The target, a DUF6314 domain-containing protein from Alteromonas halophila (possibly just one domain of it): MTSAAGESSNKVKPELADFAGKWRLMRKIVQHNGDVFEFAGDAAFCWREGLLIYKETGLVTAPNGTKMDAERSYLWRRGADSKIDVFFDDNRFFHSFSRHQPVAHHHCGDDHYRVNYTFDTWPVWQSIWKVDGPRKDYKMTSHYYPV

The starting design, a 75-residue minibinder: MKMRVYDKDDRLVADVEYDPRTGKISIRAYDHASGKVIDAEADSSDGSVSLSSGDFSVTARLDFLDPDTLLVTLS

Co-folded model of the target and the binder:
Amino acid sequence: MTSAAGESSNKVKPELADFAGKWRLMRKIVQHNGDVFEFAGDAAFCWREGLLIYKETGLVTAPNGTKMDAERSYLWRRGADSKIDVFFDDNRFFHSFSRHQPVAHHHCGDDHYRVNYTFDTWPVWQSIWKVDGPRKDYKMTSHYYPV
Amino acid sequence: MKMRVYDKDDRLVADVEYDPRTGKISIRAYDHASGKVIDAEADSSDGSVSLSSGDFSVTARLDFLDPDTLLVTLS
Repeated sequence: MTSAAGESSNKVKPELADFAGKWRLMRKIVQHNGDVFEFAGDAAFCWREGLLIYKETGLVTAPNGTKMDAERSYLWRRGADSKIDVFFDDNRFFHSFSRHQPVAHHHCGDDHYRVNYTFDTWPVWQSIWKVDGPRKDYKMTSHYYPV
Repeated sequence: MKMRVYDKDDRLVADVEYDPRTGKISIRAYDHASGKVIDAEADSSDGSVSLSSGDFSVTARLDFLDPDTLLVTLS
């Protein structure tokens, strides 16, 4: 039995509902060769029948100054054992994480995607994706700021 | 999935479509100097695709933020 007196008051661990709303999203994507792509945009989690629809939109700037509009969507829902389950927008499973050990991974062919979420400074939070594969080797750090 | 690519002067240089179900990637590149348009197709397993027509040549590098989300870098 861990000491209960002080430790529960020092941790912020968001529930699914705490993600709902709008966020400013800033992201850096660092390739193996040191190239840095920067993203600036917005994310939103909107309720639909007990799940959150996640959508992000923004602009990626490549090192040579070229720019790409970018968007992506996910479905976040409550999973077993207080986990959060994340799906692509067509309901294919992507990954699942617990608020207490917010690490997950996903395999796609020969590529391995690993995520670490950090909630220690909630409501500011971050995700770090590391992607390794035959032609992929990058780290993507995303910071979310409540709006 | 659709994406637009712009050069540093904010001119449209490509339109990209990606179908994660089939893995098909379609790229339409625009050469603003000549007005020429080049179409190319690639697969999600490719790391790059070269597009050329006459004196216009460009290489598209294909990166993925997740299995369904494509980034295209032209060089």

The site lies mostly on target strands. It combines nonpolar and aromatic residues, including Ile29, Phe37, Met68, Phe88 and Tyr138, with charged ones such as Lys67, Arg72, Asp90, Arg92 and Lys136. The binder meets it mainly with strands 1, 6 and 7 and nearby loops. All structures here are models, and every verdict on binding is a prediction computed from them, not a measurement.

## Proline in strand 6

What does F64P do to the starting design? It is predicted to be severely damaging. Binder Phe64 lies against target Lys136 and hydrogen-bonds through its backbone to target Tyr138, but the mutant cannot be placed reliably. Proline removes the aromatic ring and probably distorts the strand.

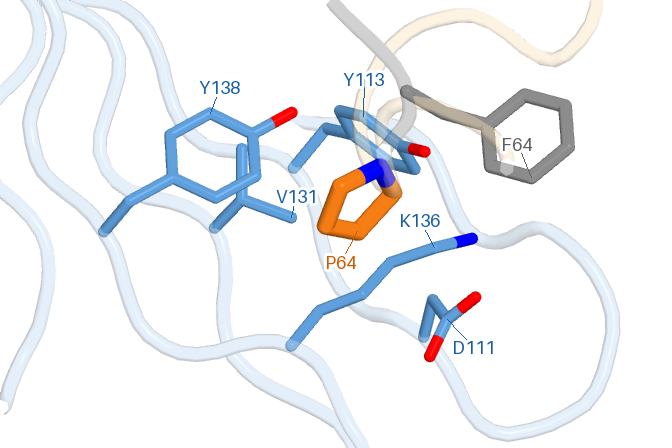
F64P laid onto the earlier design's pose near target Tyr113, Lys136 and Tyr138, with the old side chain gray, the new one orange and target residues blue. These views use one predicted model apiece and draw its polar contacts as dashes; only those that persist from model to model count as bonds in the text.

## An amide and a longer acid

How does D7N + D66E compare? The pair is predicted to be tolerated, with no real gain, so the starting design remains the current lead. Binder loop residue 7 only grazes the target either way. On strand 6, Glu66 keeps the aspartate's salt bridge to target Arg72 and hydrogen bond to Tyr74, suggesting that either acid serves.

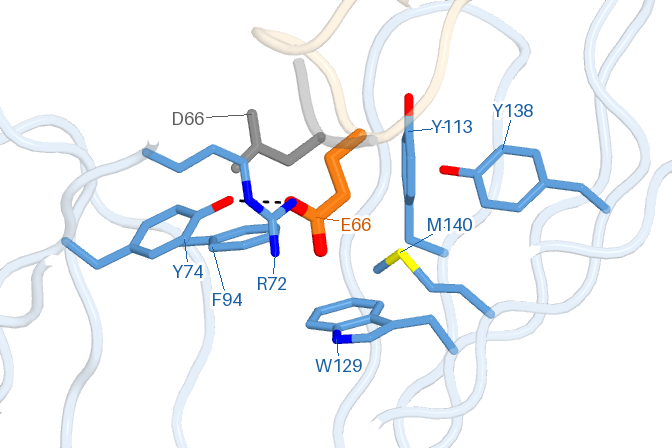
D66E with target Arg72, Tyr74, Phe94 and Met140.

## A larger ring and an isomer

What comes of Y6W + L71I? This mutant outperforms in silico and becomes the current lead. Binder Trp6, on strand 1, preserves tyrosine's backbone pairing and contact with target Lys67. Ile71, on strand 7, adds target Phe37 to leucine's partners, Val60 and Met68. Fuller nonpolar packing may help, though neither mutation is tested alone.

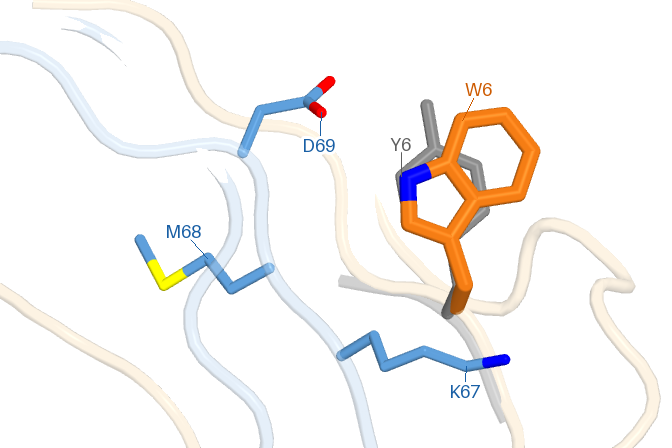
Y6W with target Lys67, Met68 and Asp69.

## Strands 4 and 6

Where does I38V + F64P land? It underperforms badly in silico, without a dependable bound model. Binder Ile38 has no lasting contact with the target, so the proline, already harmful alone, is the likely cause.

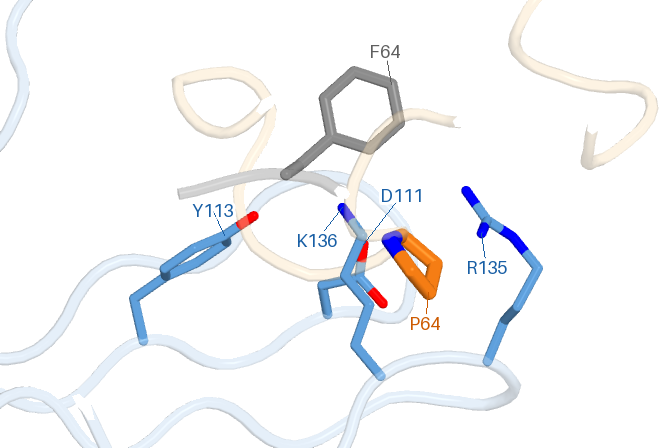
F64P laid onto the earlier design's pose near target Tyr113, Arg135 and Lys136.

## Two larger side chains

What about L65W + T69Q? The combination is predicted to be highly damaging, and its placement is uncertain. In the current lead, binder Leu65 on strand 6 nestles against target Ile29 and Met140, while Thr69 on strand 7 meets target Arg72. Either larger residue might crowd the interface.

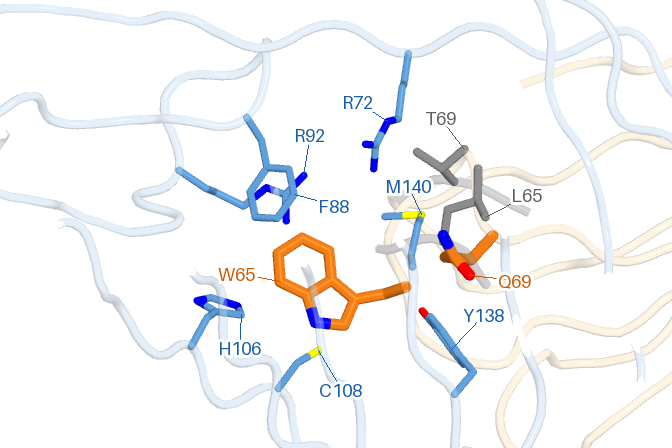
L65W + T69Q laid onto the earlier design's pose near target Arg72, Tyr138 and Met140.

## Replacing two aspartates

What is the effect of D63I + D68F? It is predicted to be advantageous, and both mutations are carried forward. On binder strand 6, Asp63 hardly reaches the target, whereas Ile63 settles against its Ile29, Phe37 and Tyr138, a patch suited to a hydrophobic side chain. In the binder loop, Phe68 gives up a salt bridge to target Arg92 but rests against that residue and Phe88. The two contributions cannot be separated.

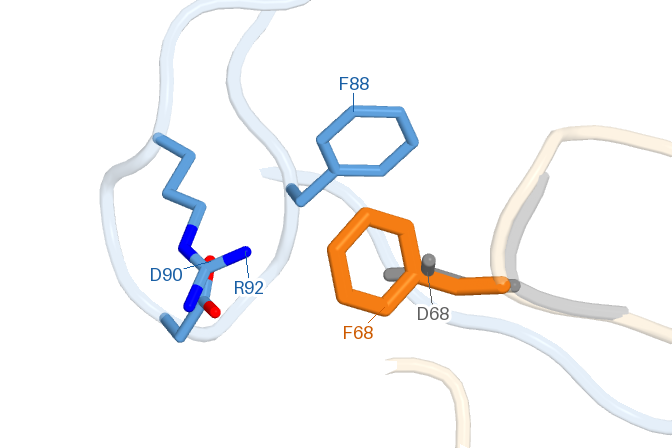
D68F with target Phe88, Asp90 and Arg92.

## An acid in strand 7

How does T69E fare? It falls far below the current lead in silico. Binder Glu69 touches target Arg72 as threonine does, without forming a salt bridge, and binder Ser44 loses its hydrogen bond to target Lys136. The contacts explain little; threonine's compact, strand-favoring shape may matter.

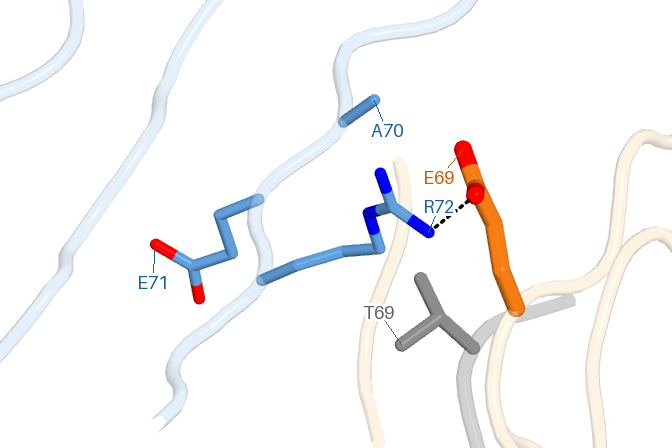
T69E with target Ala70, Glu71 and Arg72.

## Strands 1 and 7

What follows from R4L + V72N? The pair is predicted to be severely damaging, and no convincing complex emerges. Binder Arg4 and Val72 only skim the target around Met68, so their contacts offer no explanation. Asparagine might weaken the binder's own sheet.

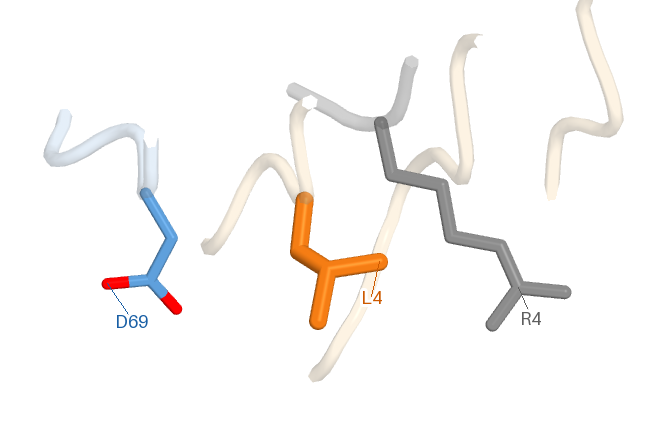
R4L with target Asp69.

## Proline with serine

Does F64P + T73S change the picture? This mutant underperforms by a wide margin in silico. Binder Pro64 retains the backbone bond to target Tyr138 but loses phenylalanine's contact with Tyr113. On strand 7, Ser73 keeps target Phe37 but loses Ala62. Proline's cost therefore seems to involve more than that backbone bond.

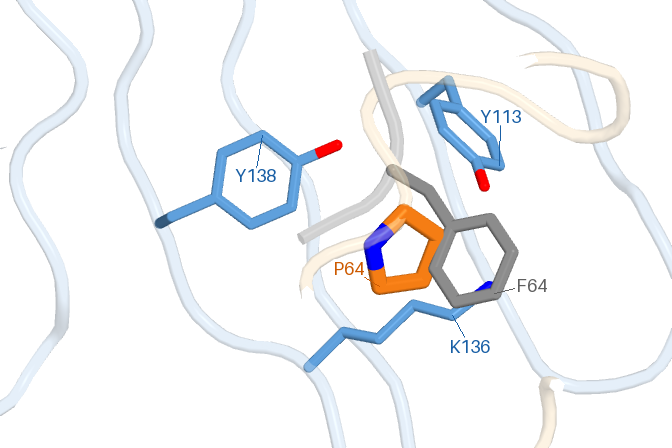
F64P with target Tyr113, Lys136 and Tyr138.

## Two added hydroxyls

How does G47S + F64Y perform? It is predicted to be tolerated, finishing level with the current lead, and is not kept. Binder loop residue 47 goes from brushing target Arg135 to hydrogen-bonding with its backbone. Binder Tyr64 loses target Tyr113 but holds Lys136 and Tyr138, so another aromatic ring appears acceptable.

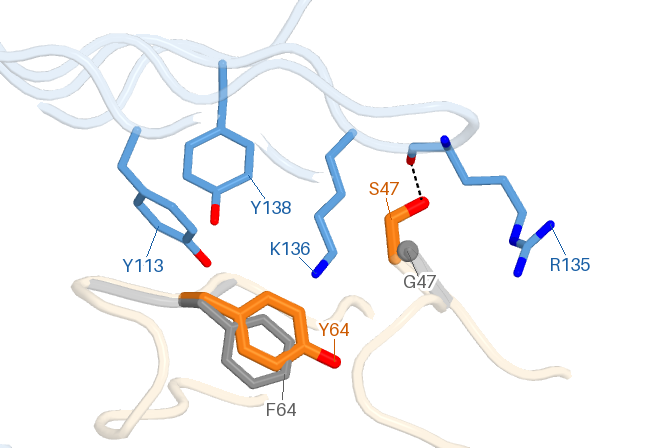
F64Y + G47S with target Tyr113, Arg135, Lys136 and Tyr138.

## Two loop aspartates

What does D7N + D46E bring? The change is predicted to be neutral, and the current lead stays. Binder residue 7 remains at the fringe, while Glu46 loses the aspartate's salt bridge to target Arg135. That bridge seems dispensable.

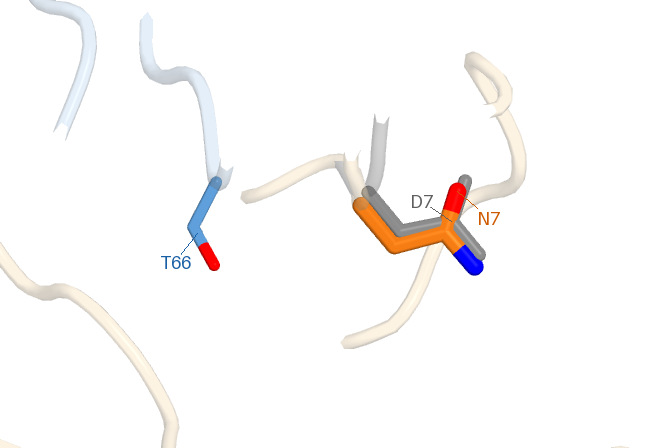
D7N with target Thr66.

## Glutamate and leucine

What happens with R4E + F68L? The mutant underperforms heavily in silico, and its binding mode is unresolved. The mutations reverse the charge at binder position 4, on the interface's edge, and remove the ring lying against target Phe88 and Arg92. Either could be responsible.

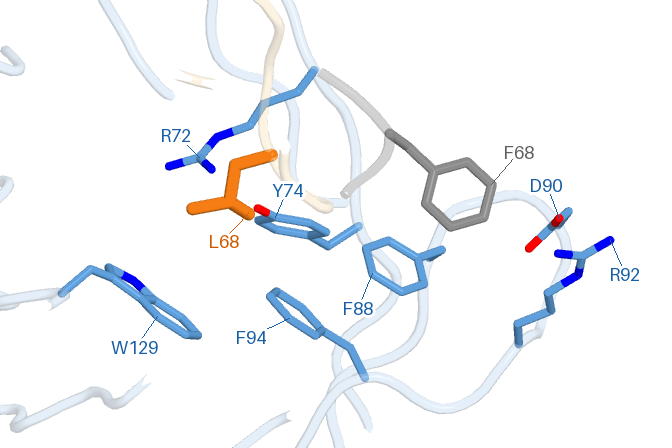
F68L laid onto the earlier design's pose near target Phe88, Asp90 and Arg92.

## Two branched side chains

How does K8T + L65I turn out? It is predicted to be strongly damaging. Binder loop residue 8 still touches target Gly65. Binder Ile65 stays against target Arg72 and gains Met140, but lacks leucine's backbone hydrogen bond to Arg72. These modest shifts hardly account for so large a drop.

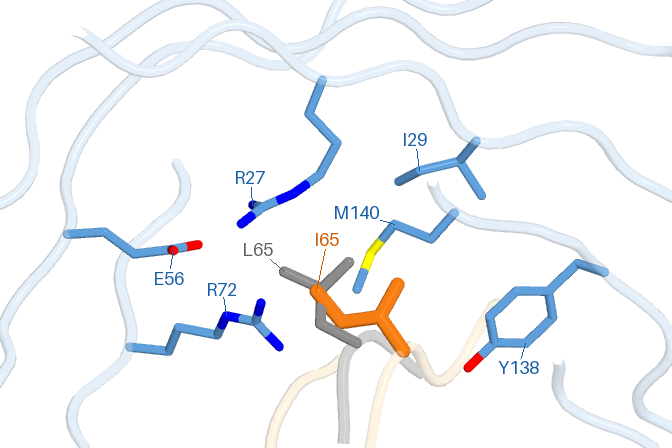
L65I with target Ile29, Arg72 and Met140.

## Serine in strand 6

What does D66S do alone? It underperforms sharply in silico. Binder Ser66 keeps the hydrogen bond to target Tyr74 but loses the salt bridge to Arg72 and the contacts with Phe88 and Phe94. Since a mutant carrying glutamate holds level, the negative charge probably matters.

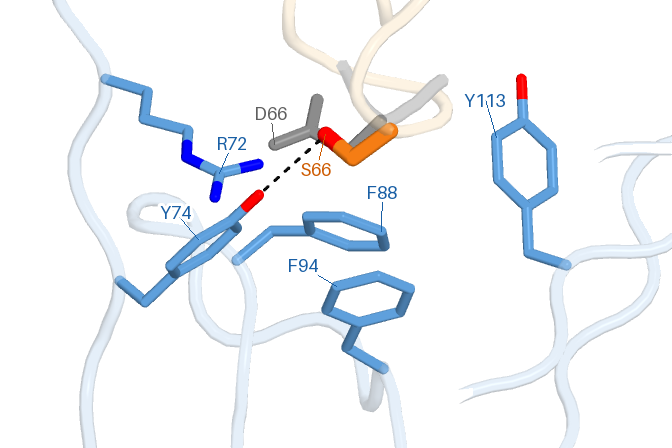
D66S with target Arg72, Tyr74, Phe88 and Phe94.

## Glutamine in the loop

And F68Q? It outperforms in silico and takes over as the current lead. Binder Gln68 still rests on target Phe88 and trades contact with Arg92 for a hydrogen bond to Asp90. A neutral amide plausibly suits this spot, where an aromatic ring sits beside charged groups.

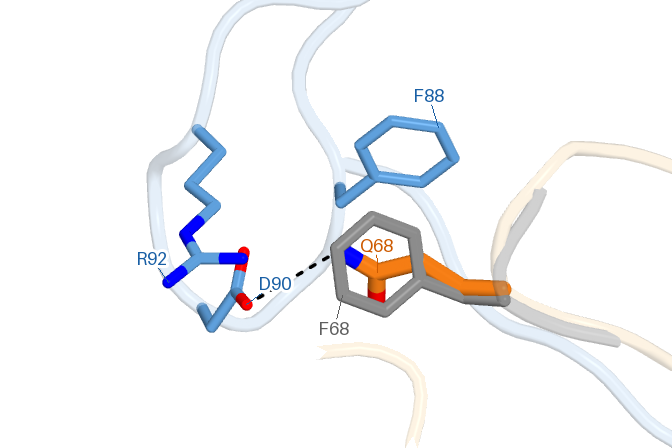
F68Q with target Phe88, Asp90 and Arg92.

## Arginine with proline

What is the result of D46R + F64P? The pair is predicted to be very damaging. Binder Pro64 loses target Tyr113 and Tyr138, and binder loop residues 44 to 46 lose their hydrogen bonds to target Lys136. Arg46 may be repelled by this basic region, though proline alone could explain the drop.

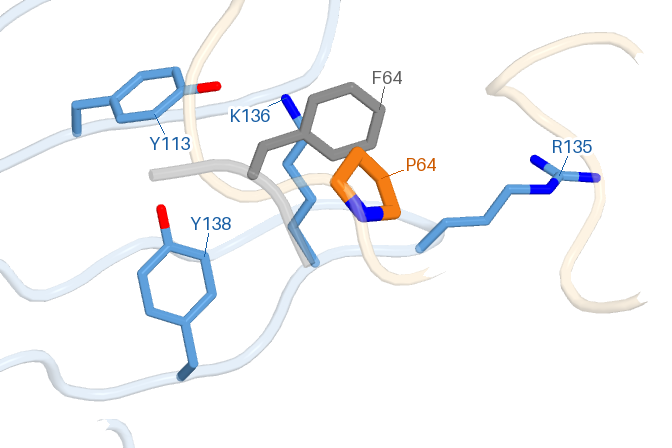
F64P with target Tyr113, Arg135, Lys136 and Tyr138.

## Removing a hydroxyl

How does S44A compare? It underperforms in silico. Binder Ser44 makes a backbone hydrogen bond with target Lys136, which alanine loses, as do neighboring Ser45 and Asp46. Binder Arg4 gains bonds to target Asp69, evidently too little to compensate. Serine may help position the loop.

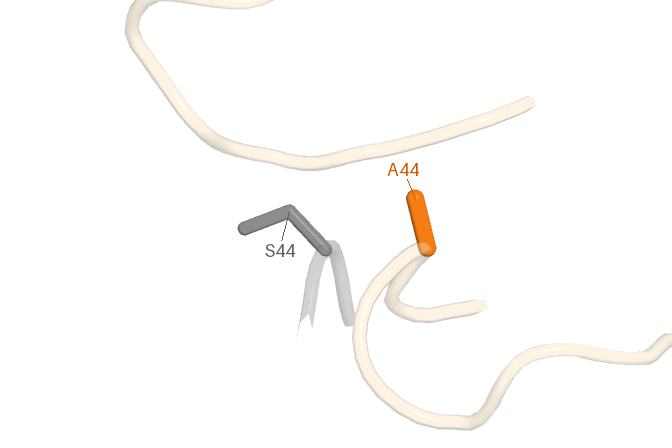
S44A, with no target residue close enough to be drawn.

## Methionine and serine

What about F64M + D66S? It is predicted to be damaging. Binder Met64 loses target Tyr113 and Tyr138 and only brushes Lys136. Ser66 touches target Tyr113 but gives up the bonds to Arg72 and Tyr74. Serine alone costs more in an earlier lead, so methionine's own effect is unclear.

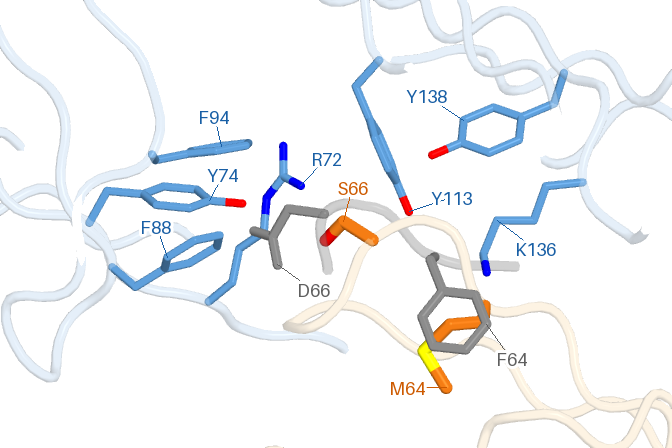
D66S + F64M with target Arg72, Tyr74, Tyr113, Lys136 and Tyr138.

## Valine and glutamine

Where does I63V + D66Q leave the design? It underperforms greatly in silico. Binder Val63 retains target Phe37 but no longer reaches Ile29 or Tyr138. Gln66 leaves target Arg72 and Tyr74 for Trp129, Tyr138 and Met140. Both the thinner packing and the missing charge may contribute.

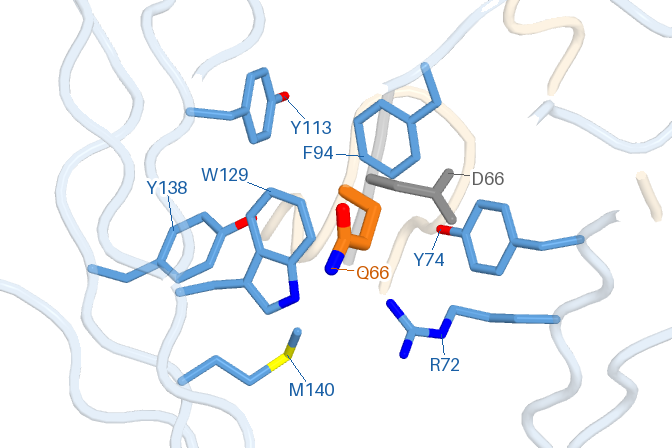
D66Q with target Arg72, Tyr74, Trp129, Tyr138 and Met140.

## The resulting design

The best design overall is the F68Q mutant, which differs from the start by Y6W + D63I + D68Q + L71I. It far outperforms the starting design in silico, and its interface is modeled with confidence.

Its sequence: MKMRVWDKDDRLVADVEYDPRTGKISIRAYDHASGKVIDAEADSSDGSVSLSSGDFSVTARLIFLDPQTLIVTLS

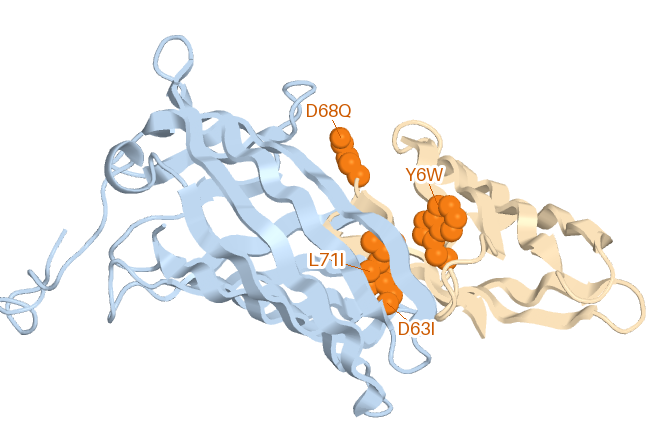
The whole final complex, with the target pale blue, the binder pale orange and side chains that differ from the start as orange spheres.

The predictions favor an interface centered on binder strands 6 and 7 and the loop between them. They favor an acid at binder position 66, facing target Arg72 and Tyr74, and an aromatic ring at 64, beside target Lys136. At 68, glutamine is preferred to phenylalanine, pairing contact with target Phe88 with a hydrogen bond to Asp90. Thr69 and Ser44 are worth keeping.

With less certainty, because the mutations come in pairs, they favor isoleucine at binder position 63 against target Ile29, Phe37 and Tyr138, isoleucine at 71 against target Val60 and Met68, tryptophan at 6 along target Lys67, and the original leucine at 65.

The predictions argue against proline at binder position 64, an uncharged residue at 66, glutamate at 69 and alanine at 44. Replacing binder Arg4 also looks risky, though it is never changed alone.